Scientist: The target is a PAAR repeat-containing protein from Mangrovibacter: MIRQRVIRLGDKLSRGGSVTQASGALFGGIPVVLAGDQALCAIHGPTVVTEGYPGWIMNGRLVAVEQCHTQCGCSLISSLADAGVC

The starting antibody Fv, numbered sequentially along each chain, is: VH: EVQLVESGGGLVQPGGSLRLSCAASGFTFTKYVMHWVRQAPGKGLEWVASISPKYGYTYYADSVKGRFTISADTSKNTAYLQMNSLRAEDTAVYYCAREVVYLGGKYANVLDYWGQGTLVTVSS VL: DIQMTQSPSSLSASVGDRVTITCRASQSVSSYLAWYQQKPGKAPKLLIYSASNLQSGVPSRFSGSRSGTDFTLTISSLQPEDFATYYCQQNYGLLLTFGQGTKVEIK

Predicted structure:
């Protein structure tokens, strides 16, 4: 159904750092990140996830997927892609 | 009016040190990541270092790690580049530049304002 | 690290010509690509951000486009003030990288 991979706690930012808060349900044992959850960028410092997949709502907030941005302009990188995708 | 003014360039021998300054005005200094970008004579642009003045996070190009230190004084709205163990290949015009995250409602993360540059010459 | 390969390294053109400069990223940089203009003795000036968006005050004869990892800067009708060196730059990753530059000269 959905081709975009969800973002989970600890997933990376494109300019370094990681998502530090995840308020969604578990997926593969790790909580899913929602828009508004906190992240730490390696150069910009504390930031927040600002986007999610249109129409996918959990606890009143959009579910973050790969290619979504933080307030500092980073793209989110899903750990779900790392295992078998080049 | 956004202004960035570099200073501190000059002639120095190999192994020497210089400290560059970038005085910023016309914007909230702590809201922007600052960068140093250099250009050797007749050559292209090379990114050197970055700093978040509010949080003190720094990052460096491999070519300068361990020799250069970027810093900021938020009370003076000034970024600095301390250059130690200088080499001939460090000869360049050094620019400071500000990174803006958003332009026209889009994520950009581009260098929208640059200083005039300051020349560093490393020569025997 | 992400390498930016810019071509051509130089070109000669006449006023009124259509000029095209290309830049290729060694991996995806999304739309995090900027174009800068630099005149001799001056700092670079931002022209295009996010691959295709004109910075305020930049003439509409400048345009940018993206196809995958290939990016193009186009000047539709070259003017005397457009003779300069042009650089692409990615800021998707932590390391910022520039293309080698393209010098546009009077024919």
């Amino acid at each position: 159904m959905i081709r975009q991979r969800v973002i989970r706690l600890g997933d990376k930012l494109s300019r370094g750092g990681s998502v530090t808060q995840a308020s969604g349900a578990l997926f593969g044992g790790i909580p899913v990140v929602l828009a508004g959850d906190q992240a730490l960028c390696a150069i910009h410092g504390p930031t927040v996830v600002t986007e999610g997949y249109p129409g996918w709502i959990m606890n009143g907030r959009l579910v973050a997927v790969e290619q979504c941005h933080t307030q500092c302009g980073c793209s989110l990188i899903s750990s779900l892609a790392d295992a078998g995708v080049c | 009016e956004v202004q960035l003014v570099e200073s501190g360039g000059g002639l120095v021998q190999p192994g020497g040190s210089l400290r560059l300054s970038c005085a910023a005005s016309g914007f909230t200094f702590t809201k922007y990541v600052m960068h140093w970008v250099r250009q050797a004579p007749g050559k292209g642009l090379e990114w050197v270092a970055s700093i978040s003045p509010k949080y003190g996070y720094t990052y460096y190009a491999d070519s300068v790690k361990g020799r250069f230190t970027i810093s900021a004084d938020t009370s003076k709205n000034t970024a600095y580049l301390q250059m130690n163990s200088l080499r001939a290949e460090d000869t360049a015009v050094y620019y400071c530049a500000r990174e803006v995250v958003y332009l026209g409602g889009k994520y950009a993360n581009v260098l929208d304002y640059w200083g005039q540059g300051t020349l560093v010459t490393v020569s025997s | 690290d992400i390498q930016m390969t810019q071509s051509p390294s130089s070109l000669s053109a006449s006023v009124g010509d259509r000029v095209t400069i290309t830049c290729r990223a060694s991996q995806s940089v999304s739309s995090y690509l900027a174009w800068y203009q630099q005149k001799p003795g001056k700092a670079p000036k931002l022209l295009i951000y996010s691959a295709s968006n004109l910075q305020s005050g930049v003439p509409s004869r400048f345009s940018g486009s993206r196809s995958g990892t290939d990016f193009t800067l186009t000047i539709s009708s070259l003017q005397p003030e457009d003779f300069a060196t042009y650089y692409c730059q990615q800021n998707y990753g932590l390391l910022l990288t520039f293309g080698q530059g393209t010098k546009v000269e009077i024919k």

Colleague: All structures and effects on binding here come from computational predictions, not measurements.

Scientist: What's the verdict on heavy-chain Y57N, in CDR-H2?

Colleague: Favourable: predicted binding improves. The tyrosine lies against target A42, I43 and G45. Asparagine gives up G45 but adds a hydrogen bond to the A42 backbone, so a small polar group may suit this edge. Target R15 also trades its salt bridge with heavy-chain E99 for contacts with heavy-chain N109 and the light-chain N91 backbone. This becomes the baseline.

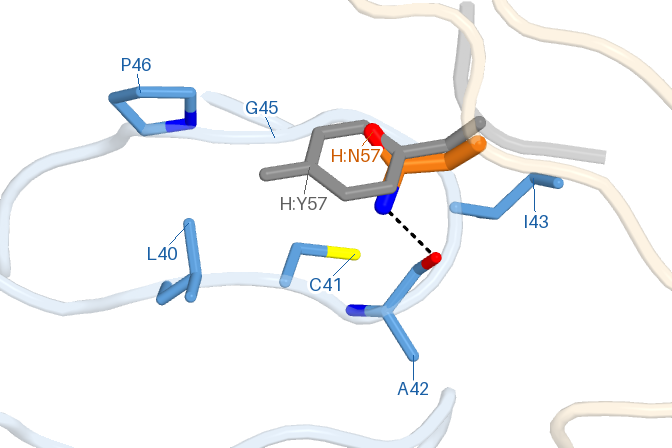
Heavy-chain Y57N beside target A42, I43 and G45, with the old side chain gray, the new one orange and target residues blue. Throughout, dashed lines are the polar contacts of just the one model drawn; the discussion ignores those that don't recur across predictions.

Scientist: Does heavy-chain Y107G with light-chain N91Y/Y92H improve binding?

Colleague: No, predicted binding is far worse, and no reliable bound arrangement emerges. Glycine removes the CDR-H3 ring that covers target H69 and G73 and hydrogen-bonds to T50. The CDR-L3 changes alter residues whose backbones bind target R15 and S14. Any of these could be responsible.

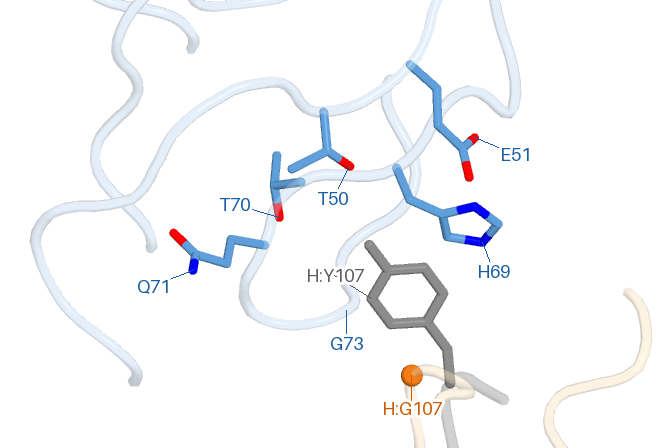
Heavy-chain Y107G, overlaid on the baseline pose, near target T50, H69 and G73.

Scientist: Does heavy-chain V101T improve complementarity at the interface?

Colleague: No, modelled binding worsens. Both side chains touch target C72 from CDR-H3, but threonine replaces a methyl with a hydroxyl, which may be costlier to bury. Target R15 regains heavy-chain E99 while losing heavy-chain N109 and light-chain N91, and heavy-chain Y102 gains a bond to the target Q71 backbone. These mixed shifts don't clearly explain the decline.

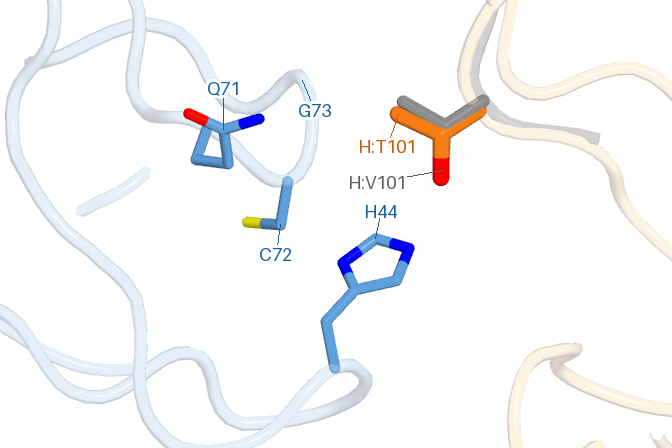
Heavy-chain V101T beside target Q71 and C72.

Scientist: Does heavy-chain Y107S with light-chain L94Q gain or lose affinity against the baseline?

Colleague: It loses a great deal of predicted affinity, and its placement is uncertain. Serine is too small to replace the ring over target H69, while glutamine puts a polar amide where the CDR-L3 leucine rests on target R15. Lost packing at either site is a plausible cause.

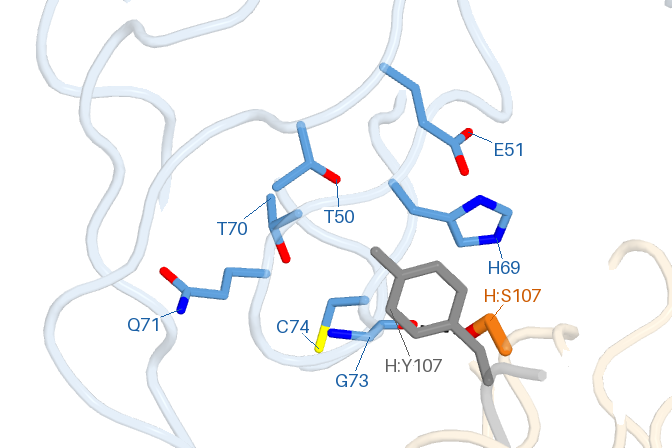
Heavy-chain Y107S near target T50, H69 and T70.

Scientist: Would heavy-chain N57K with light-chain L94F be a stronger or weaker candidate?

Colleague: Much weaker, the prediction suggests. Lysine loses the hydrogen bond to target A42 and only grazes A42 and I43. Phenylalanine keeps the contact with target R15 and reaches G16. The long, charged lysine looks the likelier problem, though the changes aren't separated.

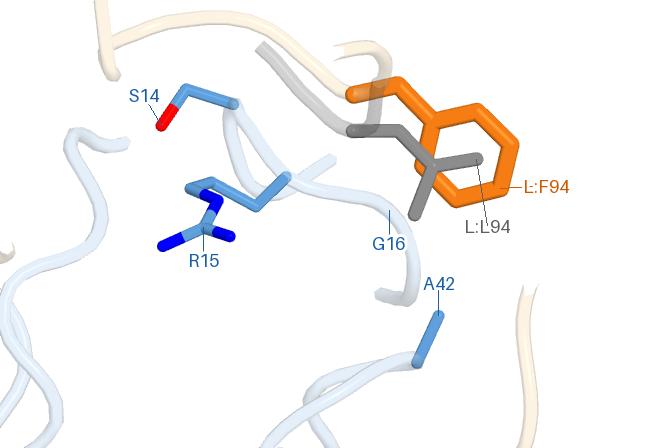
Light-chain L94F beside target R15 and G16.

Scientist: What's the verdict on heavy-chain N109Y?

Colleague: Unfavourable, with far weaker predicted binding and no dependable pose. This CDR-H3 asparagine sits against target R15 and hydrogen-bonds to the C72 backbone. A bulky tyrosine probably cannot fit there and make the same short-range bond.

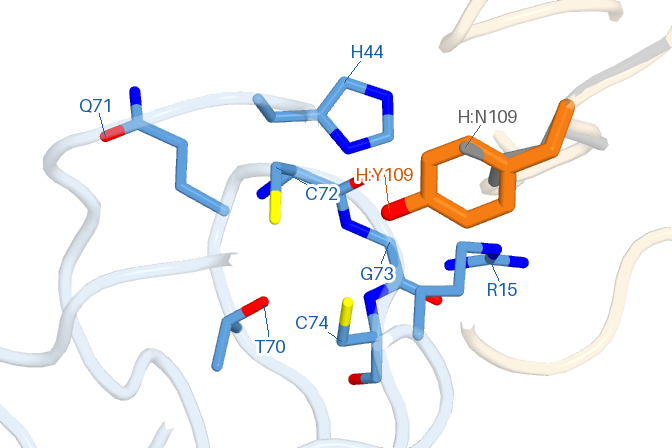
Heavy-chain N109Y, overlaid on the baseline pose, near target R15 and C72.

Scientist: Does heavy-chain N57V/Y107S with light-chain Y32K improve binding?

Colleague: No, it makes computed binding worse. Valine touches target I43, but its side chain cannot hydrogen-bond to A42. Serine bonds to the target G73 backbone but loses T50, H69 and T70. In CDR-L1, lysine keeps the tyrosine's bond to target G73 but loses H69. Taking both rings away from H69 may be part of the cost.

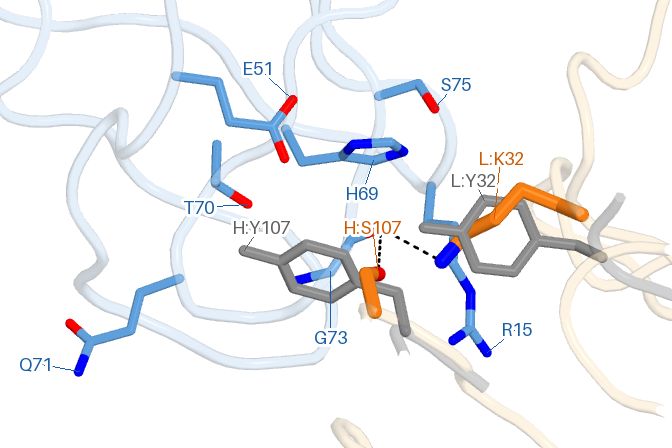
Heavy-chain Y107S and light-chain Y32K around target H69 and G73.

Scientist: Does heavy-chain S52T with light-chain Y92K make the surfaces more complementary?

Colleague: No, predicted binding falls sharply, leaving the complex poorly defined. Threonine adds a methyl where the CDR-H2 serine just brushes target I43 and H44. Lysine replaces a ring lying on target S14 and S75 and brings positive charge near R15, which might repel it.

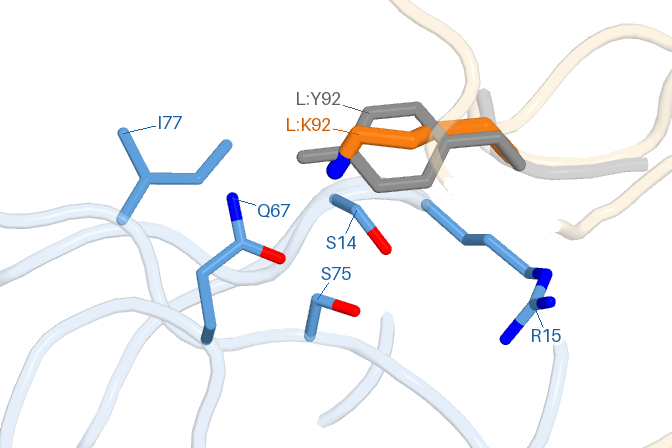
Light-chain Y92K, overlaid on the baseline pose, near target S14, R15 and S75.

Scientist: Does light-chain G93R gain or lose affinity?

Colleague: Neither; predicted affinity is about the same. Like glycine, arginine only skims target S14 and R15, so this CDR-L3 side chain probably points away from the interface. Target I43 gains contact with light-chain L94 and loses heavy-chain S50. The baseline keeps glycine.

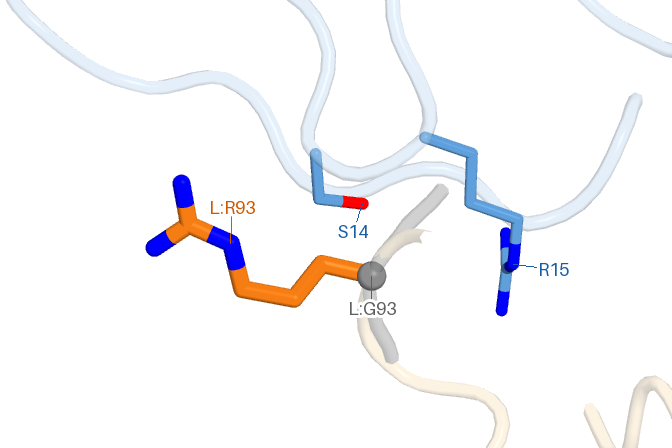
Light-chain G93R near target S14 and R15.

Scientist: Would heavy-chain Y55M with light-chain L94Y be stronger or weaker?

Colleague: Far weaker in the prediction, with no trustworthy binding geometry. Flexible methionine replaces the CDR-H2 ring that lies on target G45 and P46, a surface likely to suit a flat aromatic. The new tyrosine adds bulk and a hydroxyl where leucine meets target R15. Either could hurt.

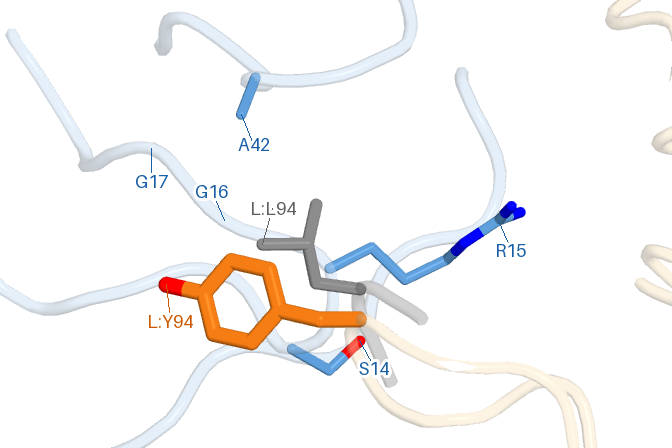
Light-chain L94Y near target R15 and G16.

Scientist: What's the verdict on light-chain Y32F/N91D?

Colleague: Strongly unfavourable for predicted binding, and the new contacts are uncertain. Phenylalanine lacks the hydroxyl available to bond with target H69 and G73. Aspartate might seem a good partner for target R15, but the asparagine binds it through the backbone, so an added charge need not help.

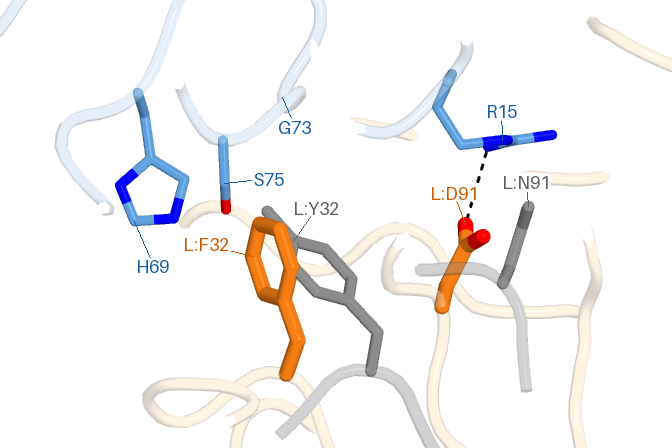
Light-chain Y32F/N91D near target R15, H69 and G73.

Scientist: Does heavy-chain Y102I improve binding?

Colleague: No, modelled binding is much worse, without a well-defined pose. The tyrosine makes only glancing contact with target Q71, so the contacts don't explain this. It might help shape CDR-H3 in a way that branched isoleucine cannot.

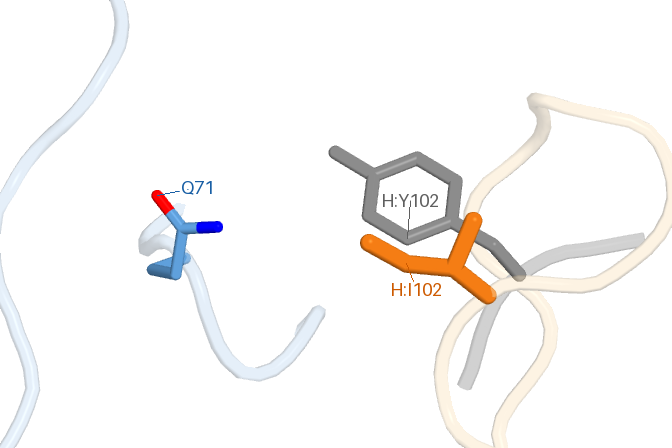
Heavy-chain Y102I near target Q71.

Scientist: Does heavy-chain T58S/Y59F with light-chain Y92S improve the fit?

Colleague: No, predicted binding worsens greatly, and the antibody isn't reliably placed. In CDR-H2, the threonine hardly reaches target I43 and the tyrosine leans on A42; both changes are conservative. The light-chain serine removes the ring against target S14 and S75, a more drastic change, though its share is unknown.

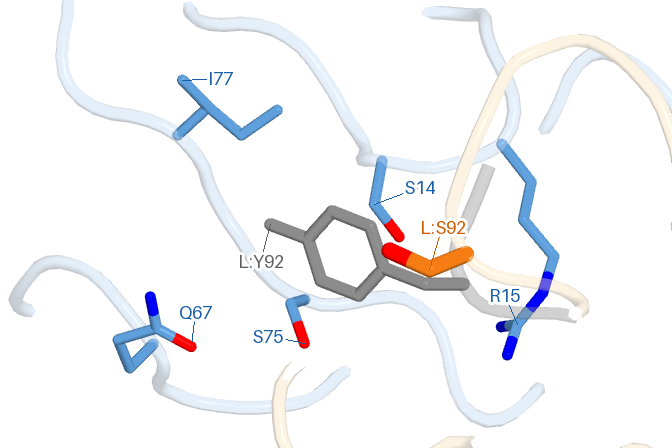
Light-chain Y92S, overlaid on the baseline pose, near target S14 and S75.

Scientist: Does heavy-chain E99I gain or lose affinity against the baseline?

Colleague: It loses heavily in predicted affinity, and no convincing pose remains. This CDR-H3 glutamate hydrogen-bonds to target H44, and in some variants also pairs with R15. Isoleucine can do neither, which probably leaves polar target groups without a partner.

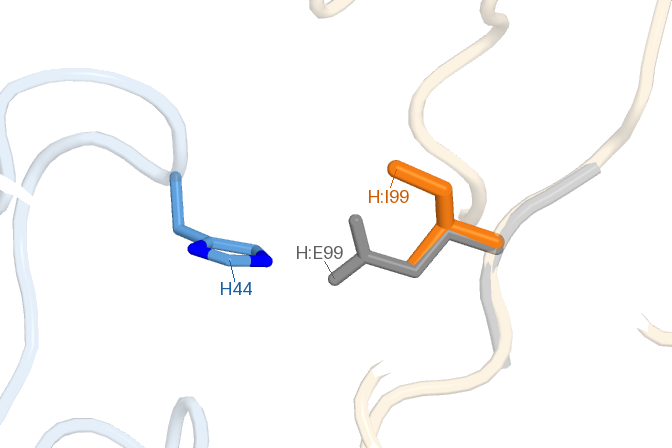
Heavy-chain E99I, overlaid on the baseline pose, beside target H44.

Scientist: Would heavy-chain Y55F/N109S with light-chain Y92L be a stronger or weaker candidate?

Colleague: It is expected to be much weaker, and its geometry is unresolved. Phenylalanine retains a ring for target G45 and P46, but serine may fall short of the C72 backbone, and leucine lacks the flat face that meets S14 and S75. Their effects can't be untangled.

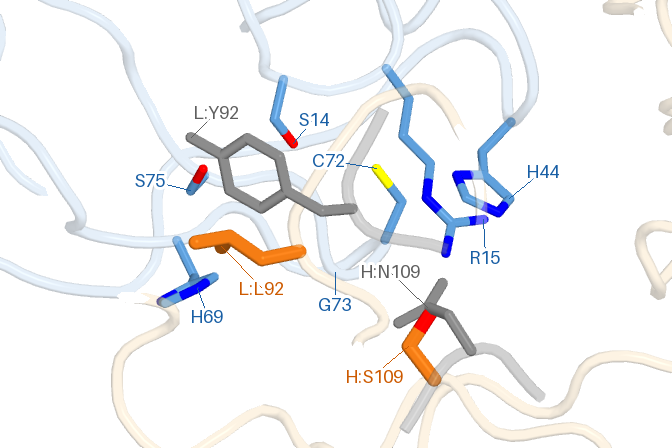
Light-chain Y92L and heavy-chain N109S near target S14, R15 and C72.

Scientist: What's the verdict on heavy-chain V101T/L103I with light-chain S30L?

Colleague: Favourable: computed binding improves, and all three join the baseline. In CDR-L1, leucine reaches target Q67, where serine has no lasting contact. Threonine still touches target C72, and heavy-chain position 103 has no steady contact either way. Heavy-chain E99 pairs with target R15 and heavy-chain Y102 bonds to the target Q71 backbone, but both also happen with V101T alone, which does worse. The added packing on Q67 is therefore a plausible explanation, though it isn't isolated.

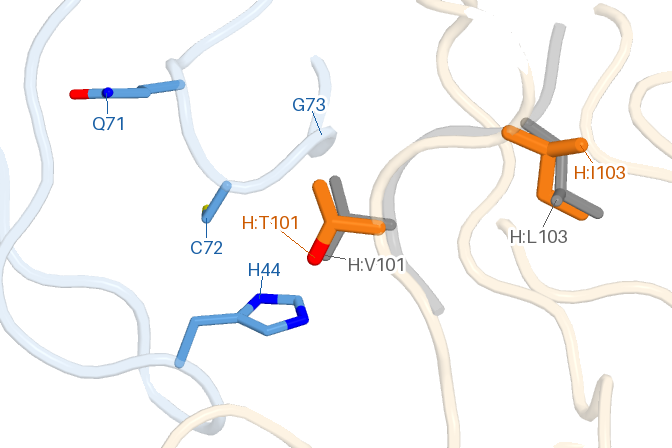
Heavy-chain V101T/L103I with target Q71 and C72.

Scientist: Does heavy-chain N109L with light-chain L30S/L94F improve binding?

Colleague: No, predicted binding is worse. The heavy-chain leucine stays against target G73 but loses the hydrogen bond to the C72 backbone. Going back to serine gives up target Q67, while phenylalanine simply keeps the R15 contact. Light-chain Y32 also lets go of target S75. Any of these losses could contribute.

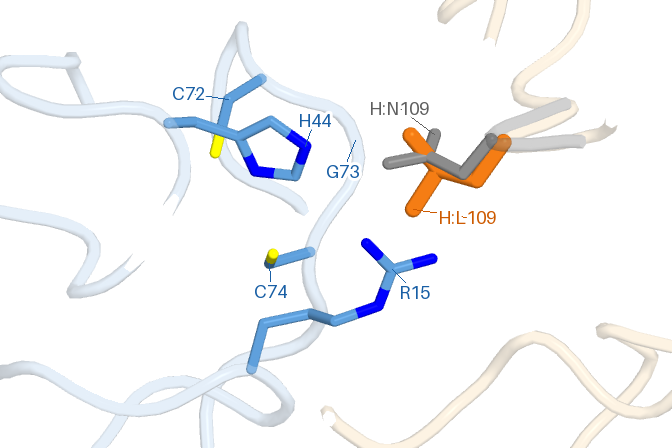
Heavy-chain N109L beside target C72 and G73.

Scientist: Does light-chain L94F/L95P improve complementarity?

Colleague: Yes, predicted binding improves greatly, and both changes are kept. Leucine at 94 touches target R15, whereas phenylalanine spans R15 and I43. Heavy-chain N57 moves its hydrogen bond from the target A42 backbone to that of I43, and the light-chain N91 backbone regains target R15. Neither residue at 95 has a steady target contact, but proline may stiffen CDR-L3 and aim the ring. That would fit the earlier L94F variants, which lack proline and miss I43, although they carry other changes too.

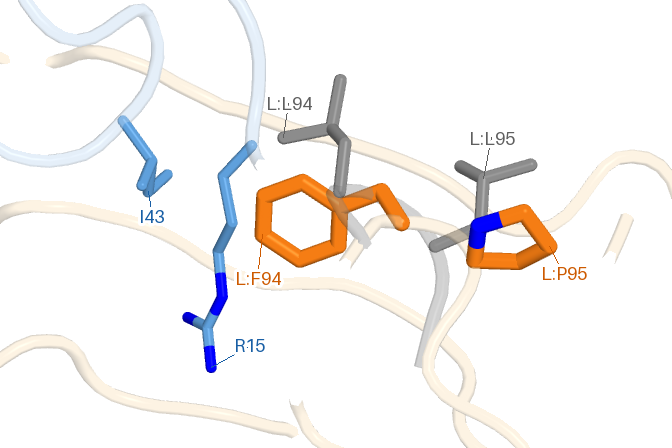
Light-chain L94F/L95P with target R15 and I43.

Scientist: Which design is best overall?

Colleague: The one with heavy-chain Y57N/V101T/L103I and light-chain S30L/L94F/L95P. It has a confidently modelled interface and far better predicted binding than the start: VH: EVQLVESGGGLVQPGGSLRLSCAASGFTFTKYVMHWVRQAPGKGLEWVASISPKYGNTYYADSVKGRFTISADTSKNTAYLQMNSLRAEDTAVYYCAREVTYIGGKYANVLDYWGQGTLVTVSS VL: DIQMTQSPSSLSASVGDRVTITCRASQSVLSYLAWYQQKPGKAPKLLIYSASNLQSGVPSRFSGSRSGTDFTLTISSLQPEDFATYYCQQNYGFPLTFGQGTKVEIK

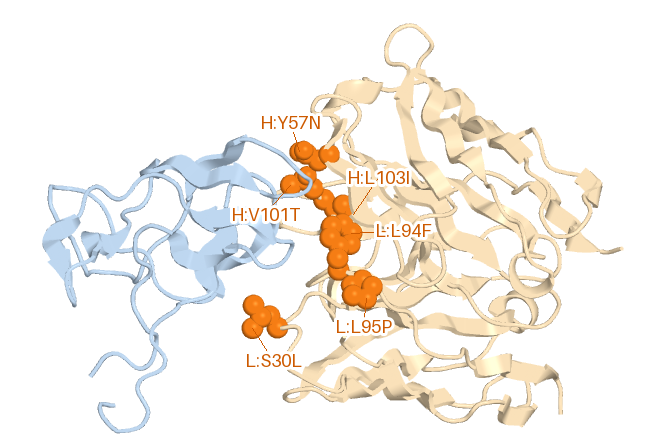
The final complex, with the target pale blue, the binder pale orange and side chains that differ from the start as orange spheres.

Scientist: What does this target want from a binder?

Colleague: The predictions favour well-placed polar groups surrounded by aromatic packing. The clearest evidence comes from single heavy-chain changes: asparagine at 57 for the target A42 and I43 backbone, glutamate at 99 for target H44 and R15, tyrosine at 102 near target Q71, and asparagine at 109 for the target C72 backbone.

Combined changes suggest keeping tyrosines at heavy-chain 55, over target G45 and P46, at heavy-chain 107 and light-chain 32, around target H69, and at light-chain 92, against target S14. The predictions also favour light-chain L30 against target Q67, together with its accompanying heavy-chain changes, and light-chain F94, paired with P95, across target R15 and I43.

They disfavour bulky or nonpolar replacements at the polar anchors, and combinations that strip away those rings or put lysine at heavy-chain 57 or light-chain 32 or 92. Heavy-chain V101T and light-chain L94F each appear in both better and worse variants, so the predictions favour them only in particular combinations.